A membrane protein poses an awkward chemical problem for a binder: its helices offer stretches of similar-looking leucine and alanine, with few polar groups to distinguish one patch from the next. The site here, on the transmembrane protein 256 homolog from Pentapetalae, is such a greasy stretch, flanked by polar and charged residues. All structures and outcomes below are computed, and none comes from an experiment.

Target sequence: MPLSPLLPRPKLKRNQAMNPRLWHKVAAISGIAALGLGTYGSHGFKPNDPTYKQVWQTASLYHLVHTAALLAAPLTKHPNIFGGLLTAGIMAFSGTCYVVAYLEDRSYSRLAPFGGFAFIGAWASLLF

Starting binder, 78 residues: MKTKKEKIKEIAIDAFRLAVSDGGLALLDILEEYYEENLDGEDGEDAEIALIAIRALKKALKKFRKETQKELDELLNS

Computed backbone of the complex, before any changes:
Amino acid sequence: MPLSPLLPRPKLKRNQAMNPRLWHKVAAISGIAALGLGTYGSHGFKPNDPTYKQVWQTASLYHLVHTAALLAAPLTKHPNIFGGLLTAGIMAFSGTCYVVAYLEDRSYSRLAPFGGFAFIGAWASLLF
Amino acid sequence: MKTKKEKIKEIAIDAFRLAVSDGGLALLDILEEYYEENLDGEDGEDAEIALIAIRALKKALKKFRKETQKELDELLNS
């Protein structure tokens, strides 16, 4: 059985029924927001209670990492499920955390767990 | 002035953030390699866009990781 001398693995084929530019555009928008909010968090955000700076930094980290994952969405079996759940998670988790930190009011944190479940759902969708 | 309990929580949070940022950088390294292989392919334009975003995100996460490591080092030495 002759195999290619380079033994290249088949390249990951993007889902051709999917517009790969959609999730690249969503990732670009999210990435610009993450960079701006991260810069604000480092230089402009001065909460009265310093624990809210940590809330902001966690929001920023999750925002950046899941934006990176959005770039992988066209490579997944279900790009709209993966990309959509990641986007919902970014908005619900990181967005809620930014609001909690900015307002210094943890009562707004009630929505963050739903963002976490959206992230979990996104990663779980890769199993199917 | 921080209590001992508050300091231990901050150390744990910073350690967690380092782990997550390292995972994100590993993901971006894999994606960068994938899209670099596709620059000359049928979707080379889309690969170029993705690589610009990947490199910007890597720079941001490296900066975040560096700042977090500095905070952790200060906590461990205080």
């Amino acid at each position: 059985m002759p195999l290619s001398p380079l033994l290249p693995r088949p390249k990951l084929k993007r889902n051709q029924a999917m517009n790969p530019r959609l999730w690249h555009k969503v990732a670009a928008i999210s990435g610009i927001a993450a960079l701006g909010l991260g810069t604000y968090g480092s230089h402009g955000f001065k909460p009265n209670d310093p624990t809210y700076k940590q809330v902001w930094q966690t929001a920023s980290l999750y925002h950046l990492v899941h934006t990176a994952a959005l770039l992988a969405a066209p490579l997944t079996k279900h790009p709209n499920i993966f990309g959509g759940l990641l986007t919902a998670g970014i908005m619900a988790f990181s967005g809620t955390c930014y609001v909690v930190a900015y307002l210094e009011d943890r009562s707004y944190s009630r929505l963050a767990p739903f963002g976490g479940f959206a992230f979990i759902g996104a990663w779980a969708s890769l199993l199917f | 002035m921080k209590t001992k309990k508050e300091k231990i929580k901050e150390i744990a949070i910073d350690a967690f953030r380092l782990a997550v940022s390292d995972g994100g950088l590993a993901l971006l390294d894999i994606l960068e390699e994938y899209y670099e292989e596709n620059l000359d392919g049928e979707d080379g334009e889309d690969a170029e866009i993705a690589l610009i975003a990947i490199r910007a995100l890597k720079k941001a996460l490296k900066k975040f990781r560096k700042e977090t490591q500095k905070e952790l080092d200060e906590l461990l030495n205080s």

The binder lays two helices across the target's Leu61, Leu64, Ala68 and Leu71, while acidic residues around its connecting loop meet the target's Arg14 and Arg21. A script picks the replacements, and each variant is built on and compared with the best design so far, the incumbent.

## V20M and L27V

What happens when V20M lengthens one side chain on the first helix and L27V shortens another? Computed binding goes down sharply. In the incumbent, Val20 rests on the target's Leu61, and Leu27 covers its Ala68 and Ala69. The variant cannot be placed reliably, so there are no new contacts to show which replacement is responsible.

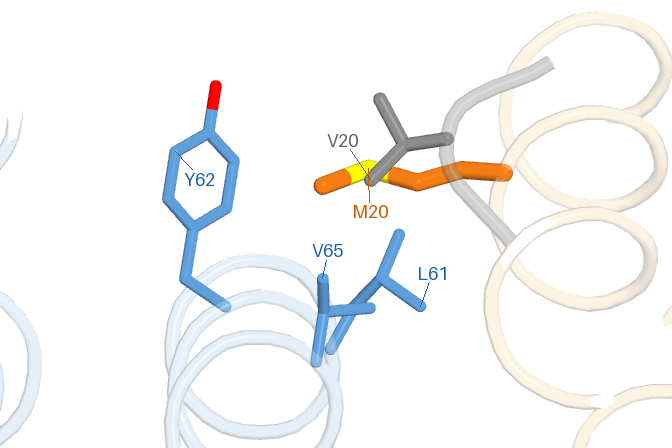
V20M near the target's Leu61, Tyr62 and Val65, with the old side chain gray, the new one orange and target residues blue. Dashes in these pictures mark polar contacts in a single prediction; only those that persist from model to model count as bonds in the text.

## I54V and A60G

How does the second helix respond to losing a carbon each through I54V and A60G? The variant scores far above the start and becomes the incumbent. Ile54 sat against the target's Leu71, which Val54 only grazes. Ala60 leaned on the target's Leu64, while Gly60 just brushes that residue and Leu35. Less bulk may let the helix settle more comfortably, but the contacts alone do not explain the gain.

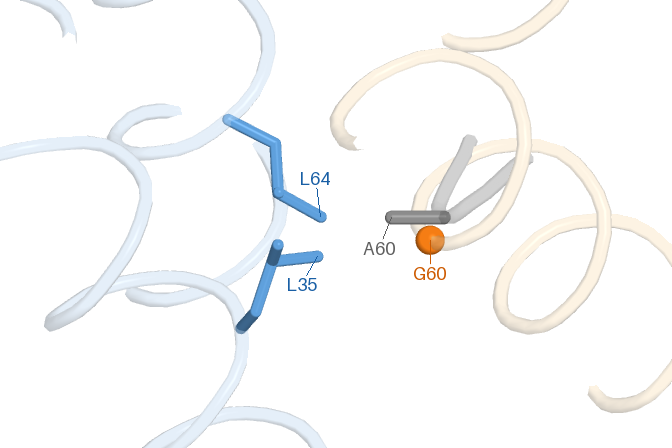
A60G beside the target's Leu35 and Leu64.

## R17H and E71Q

What if R17H and E71Q exchange two charged residues for largely neutral ones? The modelled interaction gets stronger, and both are carried forward. His17 gives up arginine's hydrogen bonds to the target's Gln54, keeps the bond to Thr58, and nestles against Gln57, Thr58 and Leu61. Binder position 71 switches its hydrogen bond from the target's Gln54 to Gln57.

Elsewhere, the binder's Ile13 gains contact with target Gln54, and its Leu31 loses contact with target Leu71. A compact ring may suit this partly polar patch, though either replacement could supply the benefit.

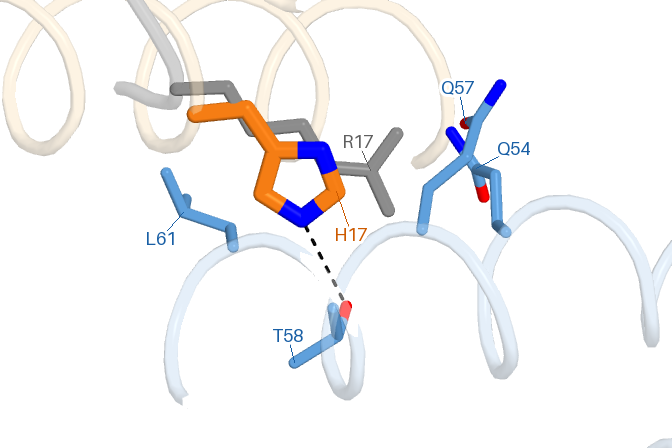
R17H among the target's Gln54, Gln57, Thr58 and Leu61.

## V20A and F64M

What comes of pairing a smaller side chain, V20A, with a more flexible one, F64M? The predicted effect is strongly negative. Ala20 still touches the target's Leu61, and Met64 keeps phenylalanine's partners, Gln57 and Leu61, while adding Ser60. A list of partners says little about fit, however, and the new pair may cover that leucine less completely.

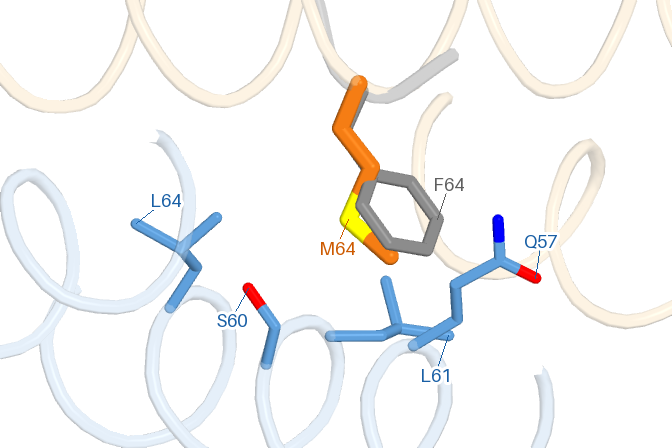
F64M with the target's Gln57, Ser60, Leu61 and Leu64.

## L31Q and E42N

How do two new amides fare, L31Q in the first helix and E42N in the loop? This variant scores far below the incumbent. Leu31 lay against the target's Ala72, whereas Gln31 hydrogen-bonds to the backbone of Ala68. Binder position 42 has no lasting contact in either design. The binder's Phe16 also leaves target Tyr62, and its Tyr35 loses the hydrogen bond to target His24. The new polar bond seems poor compensation.

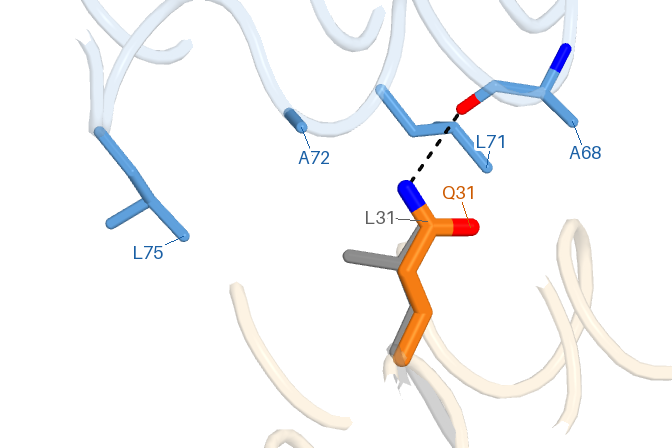
L31Q alongside the target's Ala68, Leu71, Ala72 and Leu75.

## I13F and L27N

What follows when the first helix gains a ring through I13F and an amide through L27N? The modelled interaction gets much weaker. Ile13 had touched the target's Gln54, and Leu27 its Ala68 and Ala69, but no dependable arrangement emerges for the variant. Asparagine is plausibly a poor match for alanine methyl groups, although the bulky Phe13 could also interfere.

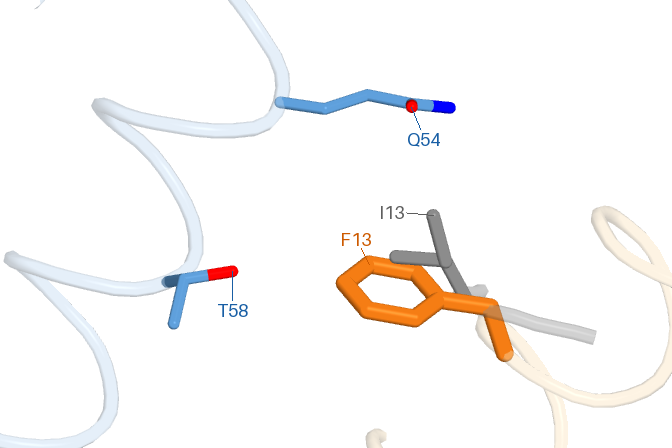
I13F near the target's Gln54 and Thr58.

## H17M and F64K

Where do H17M and F64K, each swapping a ring for a flexible chain, take the design? Computed binding goes down steeply. Met17 lies against the target's Thr58, Leu61 and Tyr62 but lacks histidine's hydrogen bond to Thr58. Lys64 leaves the target's Gln57 and Leu61 for Gly38 and Leu64, bonding to Ser42 and the Gly38 backbone. These bonds may not repay the lost packing and the cost of partly burying a charge.

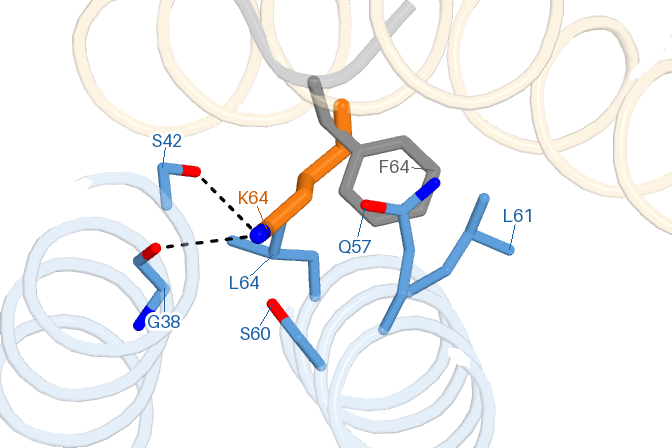
F64K with the target's Gly38, Ser42, Gln57, Leu61 and Leu64.

## V20A and F64Y

What if V20A comes with F64Y, which adds a hydroxyl to the ring? The variant scores far below the incumbent. Like the residues they replace, Ala20 and Tyr64 both touch the target's Leu61. Tyr64 now bonds to the backbone of target Gln57 instead of packing against that residue, and the binder's His17 loses its Gln57 contact too. With V20A shared by two large drops, valine's bulk may matter, but position 64 changes both times.

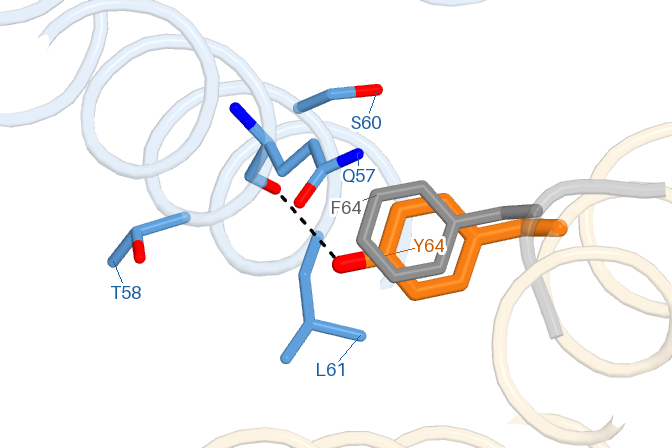
F64Y beside the target's Gln57, Thr58, Ser60 and Leu61.

## L27E and Y35I

How does the first helix take an acid, L27E, together with a branched hydrocarbon, Y35I? The predicted effect is negative, and large. The variant has no trustworthy bound position, so any explanation rests on the old contacts. Glutamate would put a charge where Leu27 covers the target's Ala68 and Ala69. Isoleucine cannot reproduce Tyr35's hydrogen bonds to the target's His24 and Leu71 backbone.

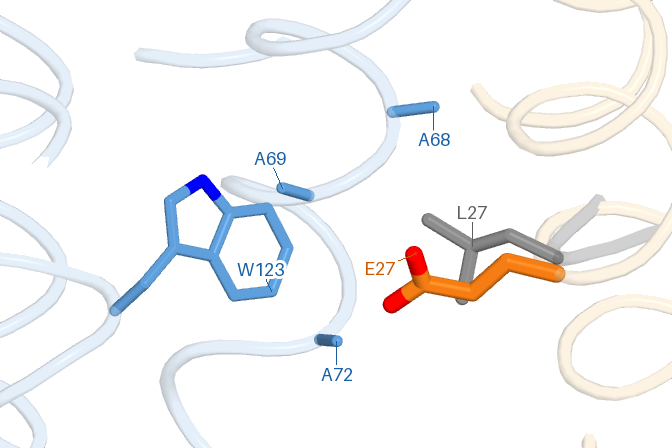
L27E, with the variant laid onto the earlier design's pose, near the target's Ala68, Ala69, Ala72 and Trp123.

## I13V and A53T

What results from trimming one residue with I13V and enlarging another with A53T? Computed binding goes up, making this the new incumbent. The partners stay the same: Val13 meets the target's Gln54 as isoleucine did, and Thr53 meets its Leu71 as alanine did. Threonine may fill the space beside that leucine better, but the contacts do not reveal which replacement helps.

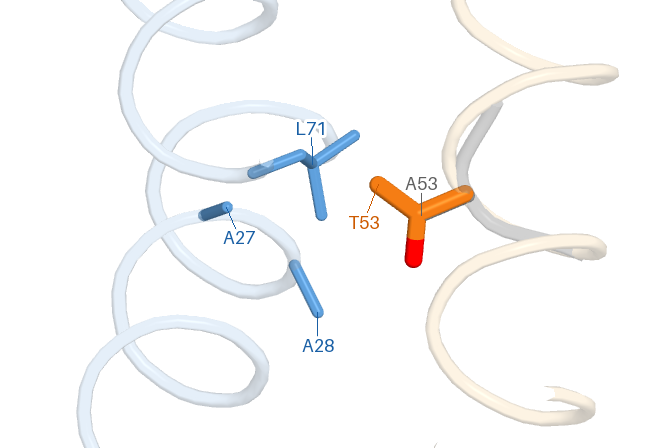
A53T among the target's Ala27, Ala28 and Leu71.

## H17N and A50L

What do a smaller polar residue, H17N, and a larger nonpolar one, A50L, do together? The modelled interaction gets far weaker. Asn17 keeps the bond to the target's Thr58 and contact with Leu61, but loses histidine's packing against Gln57 and Thr58. Leu50 touches target His24, as alanine did, while the binder's Tyr35 loses its hold on that histidine, possibly through crowding. The binder's Phe16 also parts from target Tyr62.

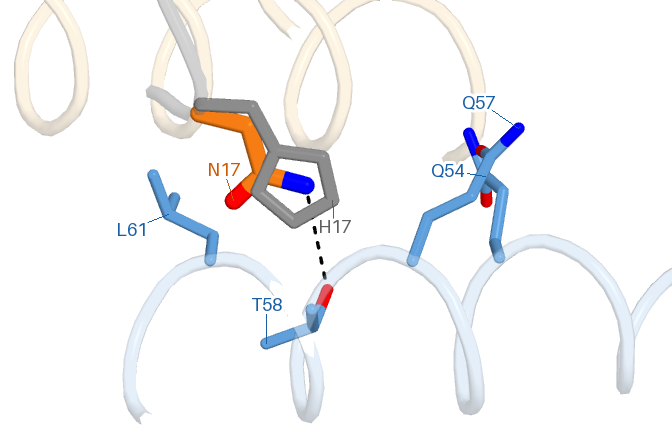
H17N with the target's Gln54, Gln57, Thr58 and Leu61.

## L57W and K63E

How does the second helix handle a large ring, L57W, and a charge reversal, K63E? The variant scores far below the incumbent and cannot be positioned with confidence. Leu57 had fitted against the target's Thr67 and Ala68, while Lys63 only skimmed its His43. Tryptophan may be too big for so central a spot, though the charge change could contribute.

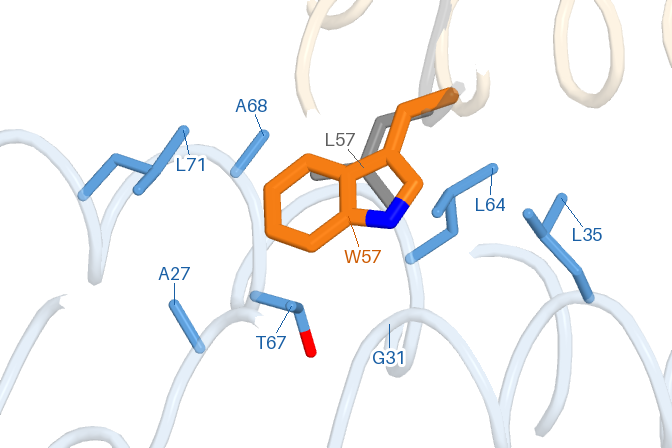
L57W amid the target's Gly31, Leu64, Thr67, Ala68 and Leu71.

## E10A and D43S

What is the effect of removing two acids with E10A and D43S? Computed binding is essentially unchanged, so the incumbent stays. Ala10 loses glutamate's packing against the target's Gln54 but keeps the hydrogen bond, which uses the binder's backbone. Asp43 scarcely reached the target's Arg14, and Ser43 has no consistent partner. Neither acid appears to contribute much.

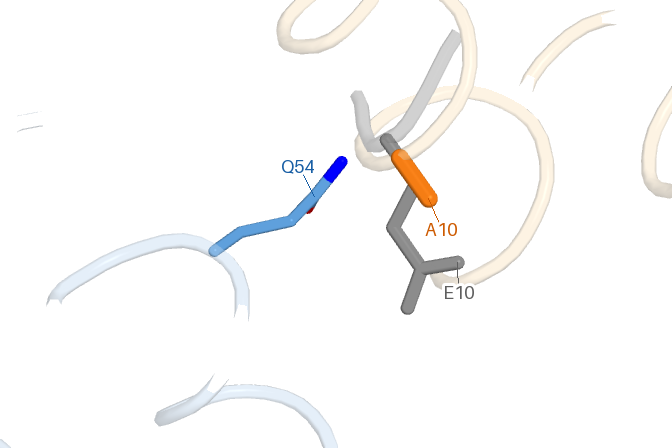
E10A next to the target's Gln54.

## L31V and F64L

What if L31V and F64L shrink two side chains but keep them greasy? The predicted effect is negative. Leu31 rested on the target's Ala72, while Val31 only brushes it and Leu71. Leu64 retains phenylalanine's contact with target Leu61 but trades Gln57 for Ser60. The binder's Val54 gains packing with target Leu71, and its Glu10 loses packing with target Gln54. Reach seems to count as well as hydrophobicity.

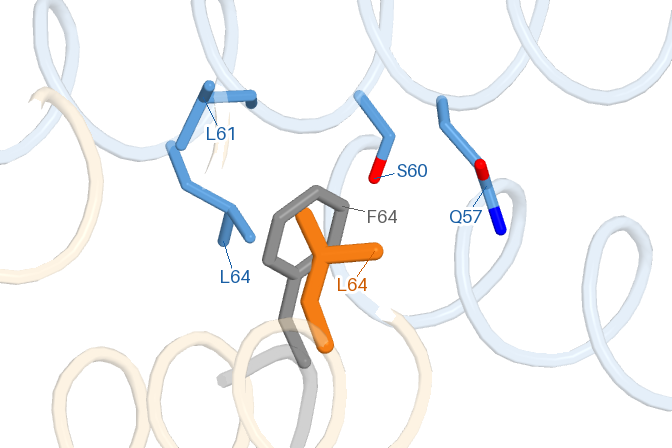
F64L facing the target's Gln57, Ser60, Leu61 and Leu64.

## D14N and L57Q

How does the design respond to an amide on each helix, D14N and L57Q? Computed binding goes down a long way. Asp14's hydrogen bond to the target's Gln54 fades to a faint touch with asparagine. The binder's new Gln57 bonds to the backbone of target Gly31, abandoning leucine's packing against Thr67 and Ala68. The binder's Glu10 and Gln71 also lose their links to the target's Gln54 and Gln57, respectively. Both the greasy centre and the polar edge probably suffer.

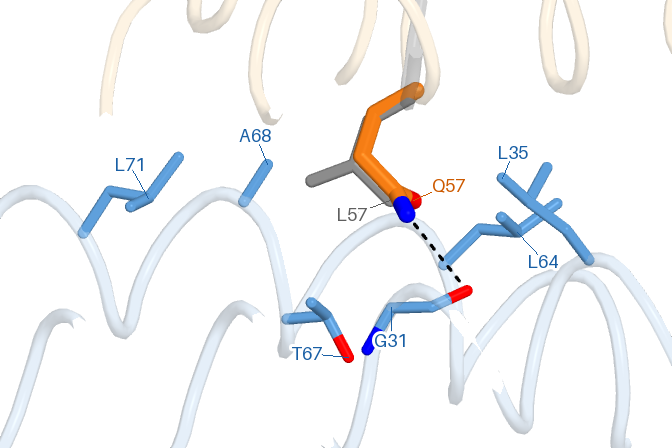
L57Q near the target's Gly31, Leu64, Thr67 and Ala68.

## F64Y and E67H

What happens when F64Y is paired with E67H, leaving the binder's Val20 intact? The modelled interaction gets much weaker, and no convincing complex forms. In the incumbent, Phe64 lies on the target's Gln57 and Leu61, and Glu67 bonds to its Ser42. A second drop involving tyrosine suggests that the hydroxyl fits poorly, though neither variant tests it alone.

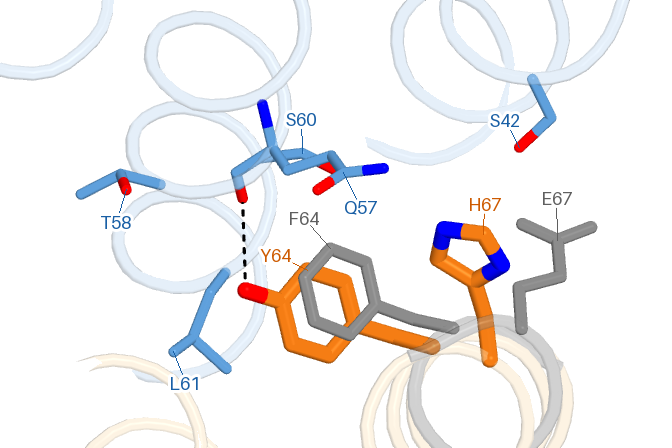
F64Y and E67H with the target's Ser42, Gln57, Thr58, Ser60 and Leu61.

## L27I and L61I

What changes when L27I and L61I move a side-chain branch closer to the backbone? The variant scores far below the incumbent. Ile27 loses leucine's steady contact with the target's Ala68 and Ala69, while binder position 61 still meets target Leu64. A new salt bridge from the binder's Asp43 to target Arg21 does not make up the difference. Since leucine and isoleucine are isomers, shape is the likely cause.

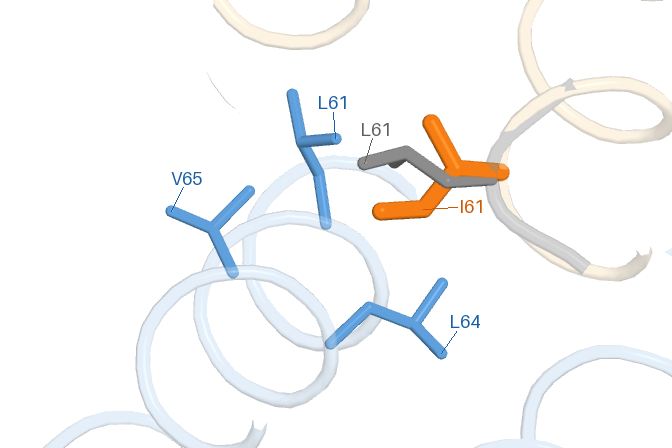
The binder's L61I beside the target's Leu61, Leu64 and Val65.

## The resulting design

The best design overall carries I13V, R17H, A53T, I54V, A60G and E71Q. Its computed binding is far above that of the start, and its interface is predicted with confidence.

Final sequence: MKTKKEKIKEIAVDAFHLAVSDGGLALLDILEEYYEENLDGEDGEDAEIALITVRALKKGLKKFRKETQKQLDELLNS

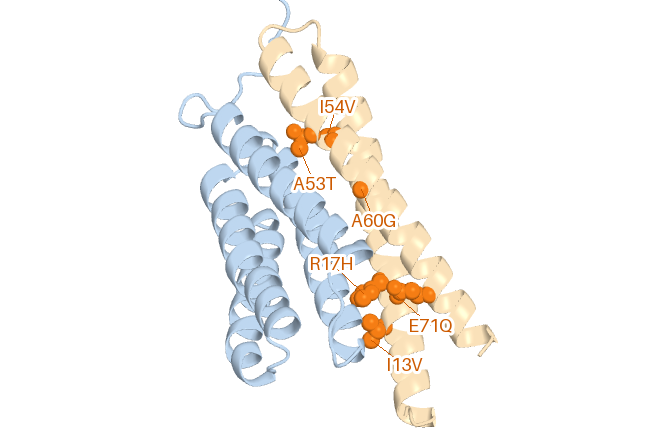
The whole final complex, with the target pale blue, the binder pale orange and side chains that differ from the start as orange spheres.

Because replacements come in pairs, preferences at single positions remain inferences. At the centre, the predictions favor closely fitted hydrocarbons: binder leucines at 27, 28, 31, 57 and 61 cover the target helix from Leu64 to Ala72, while the binder's Val20 and Phe64 meet target Leu61. Small residues do well nearby on the binder, with valine at 54 and glycine at 60 favored together, as are valine at 13 and threonine at 53.

Around that centre, the favored design combines packing with polar bonds. Its His17 pairs with target Thr58, Tyr35 with target His24, and Gln71 with target Gln57, while its Glu45 and Asp46 form salt bridges with target Arg21.

The predictions argue against polar or charged side chains at binder positions 27, 31 and 57, and against much added bulk at 50 or 57. Every variant that replaces the binder's Leu27 or Phe64 scores lower, even with a close chemical relative. Above all, the predictions favor preserving that central fit over trading it for a new hydrogen bond.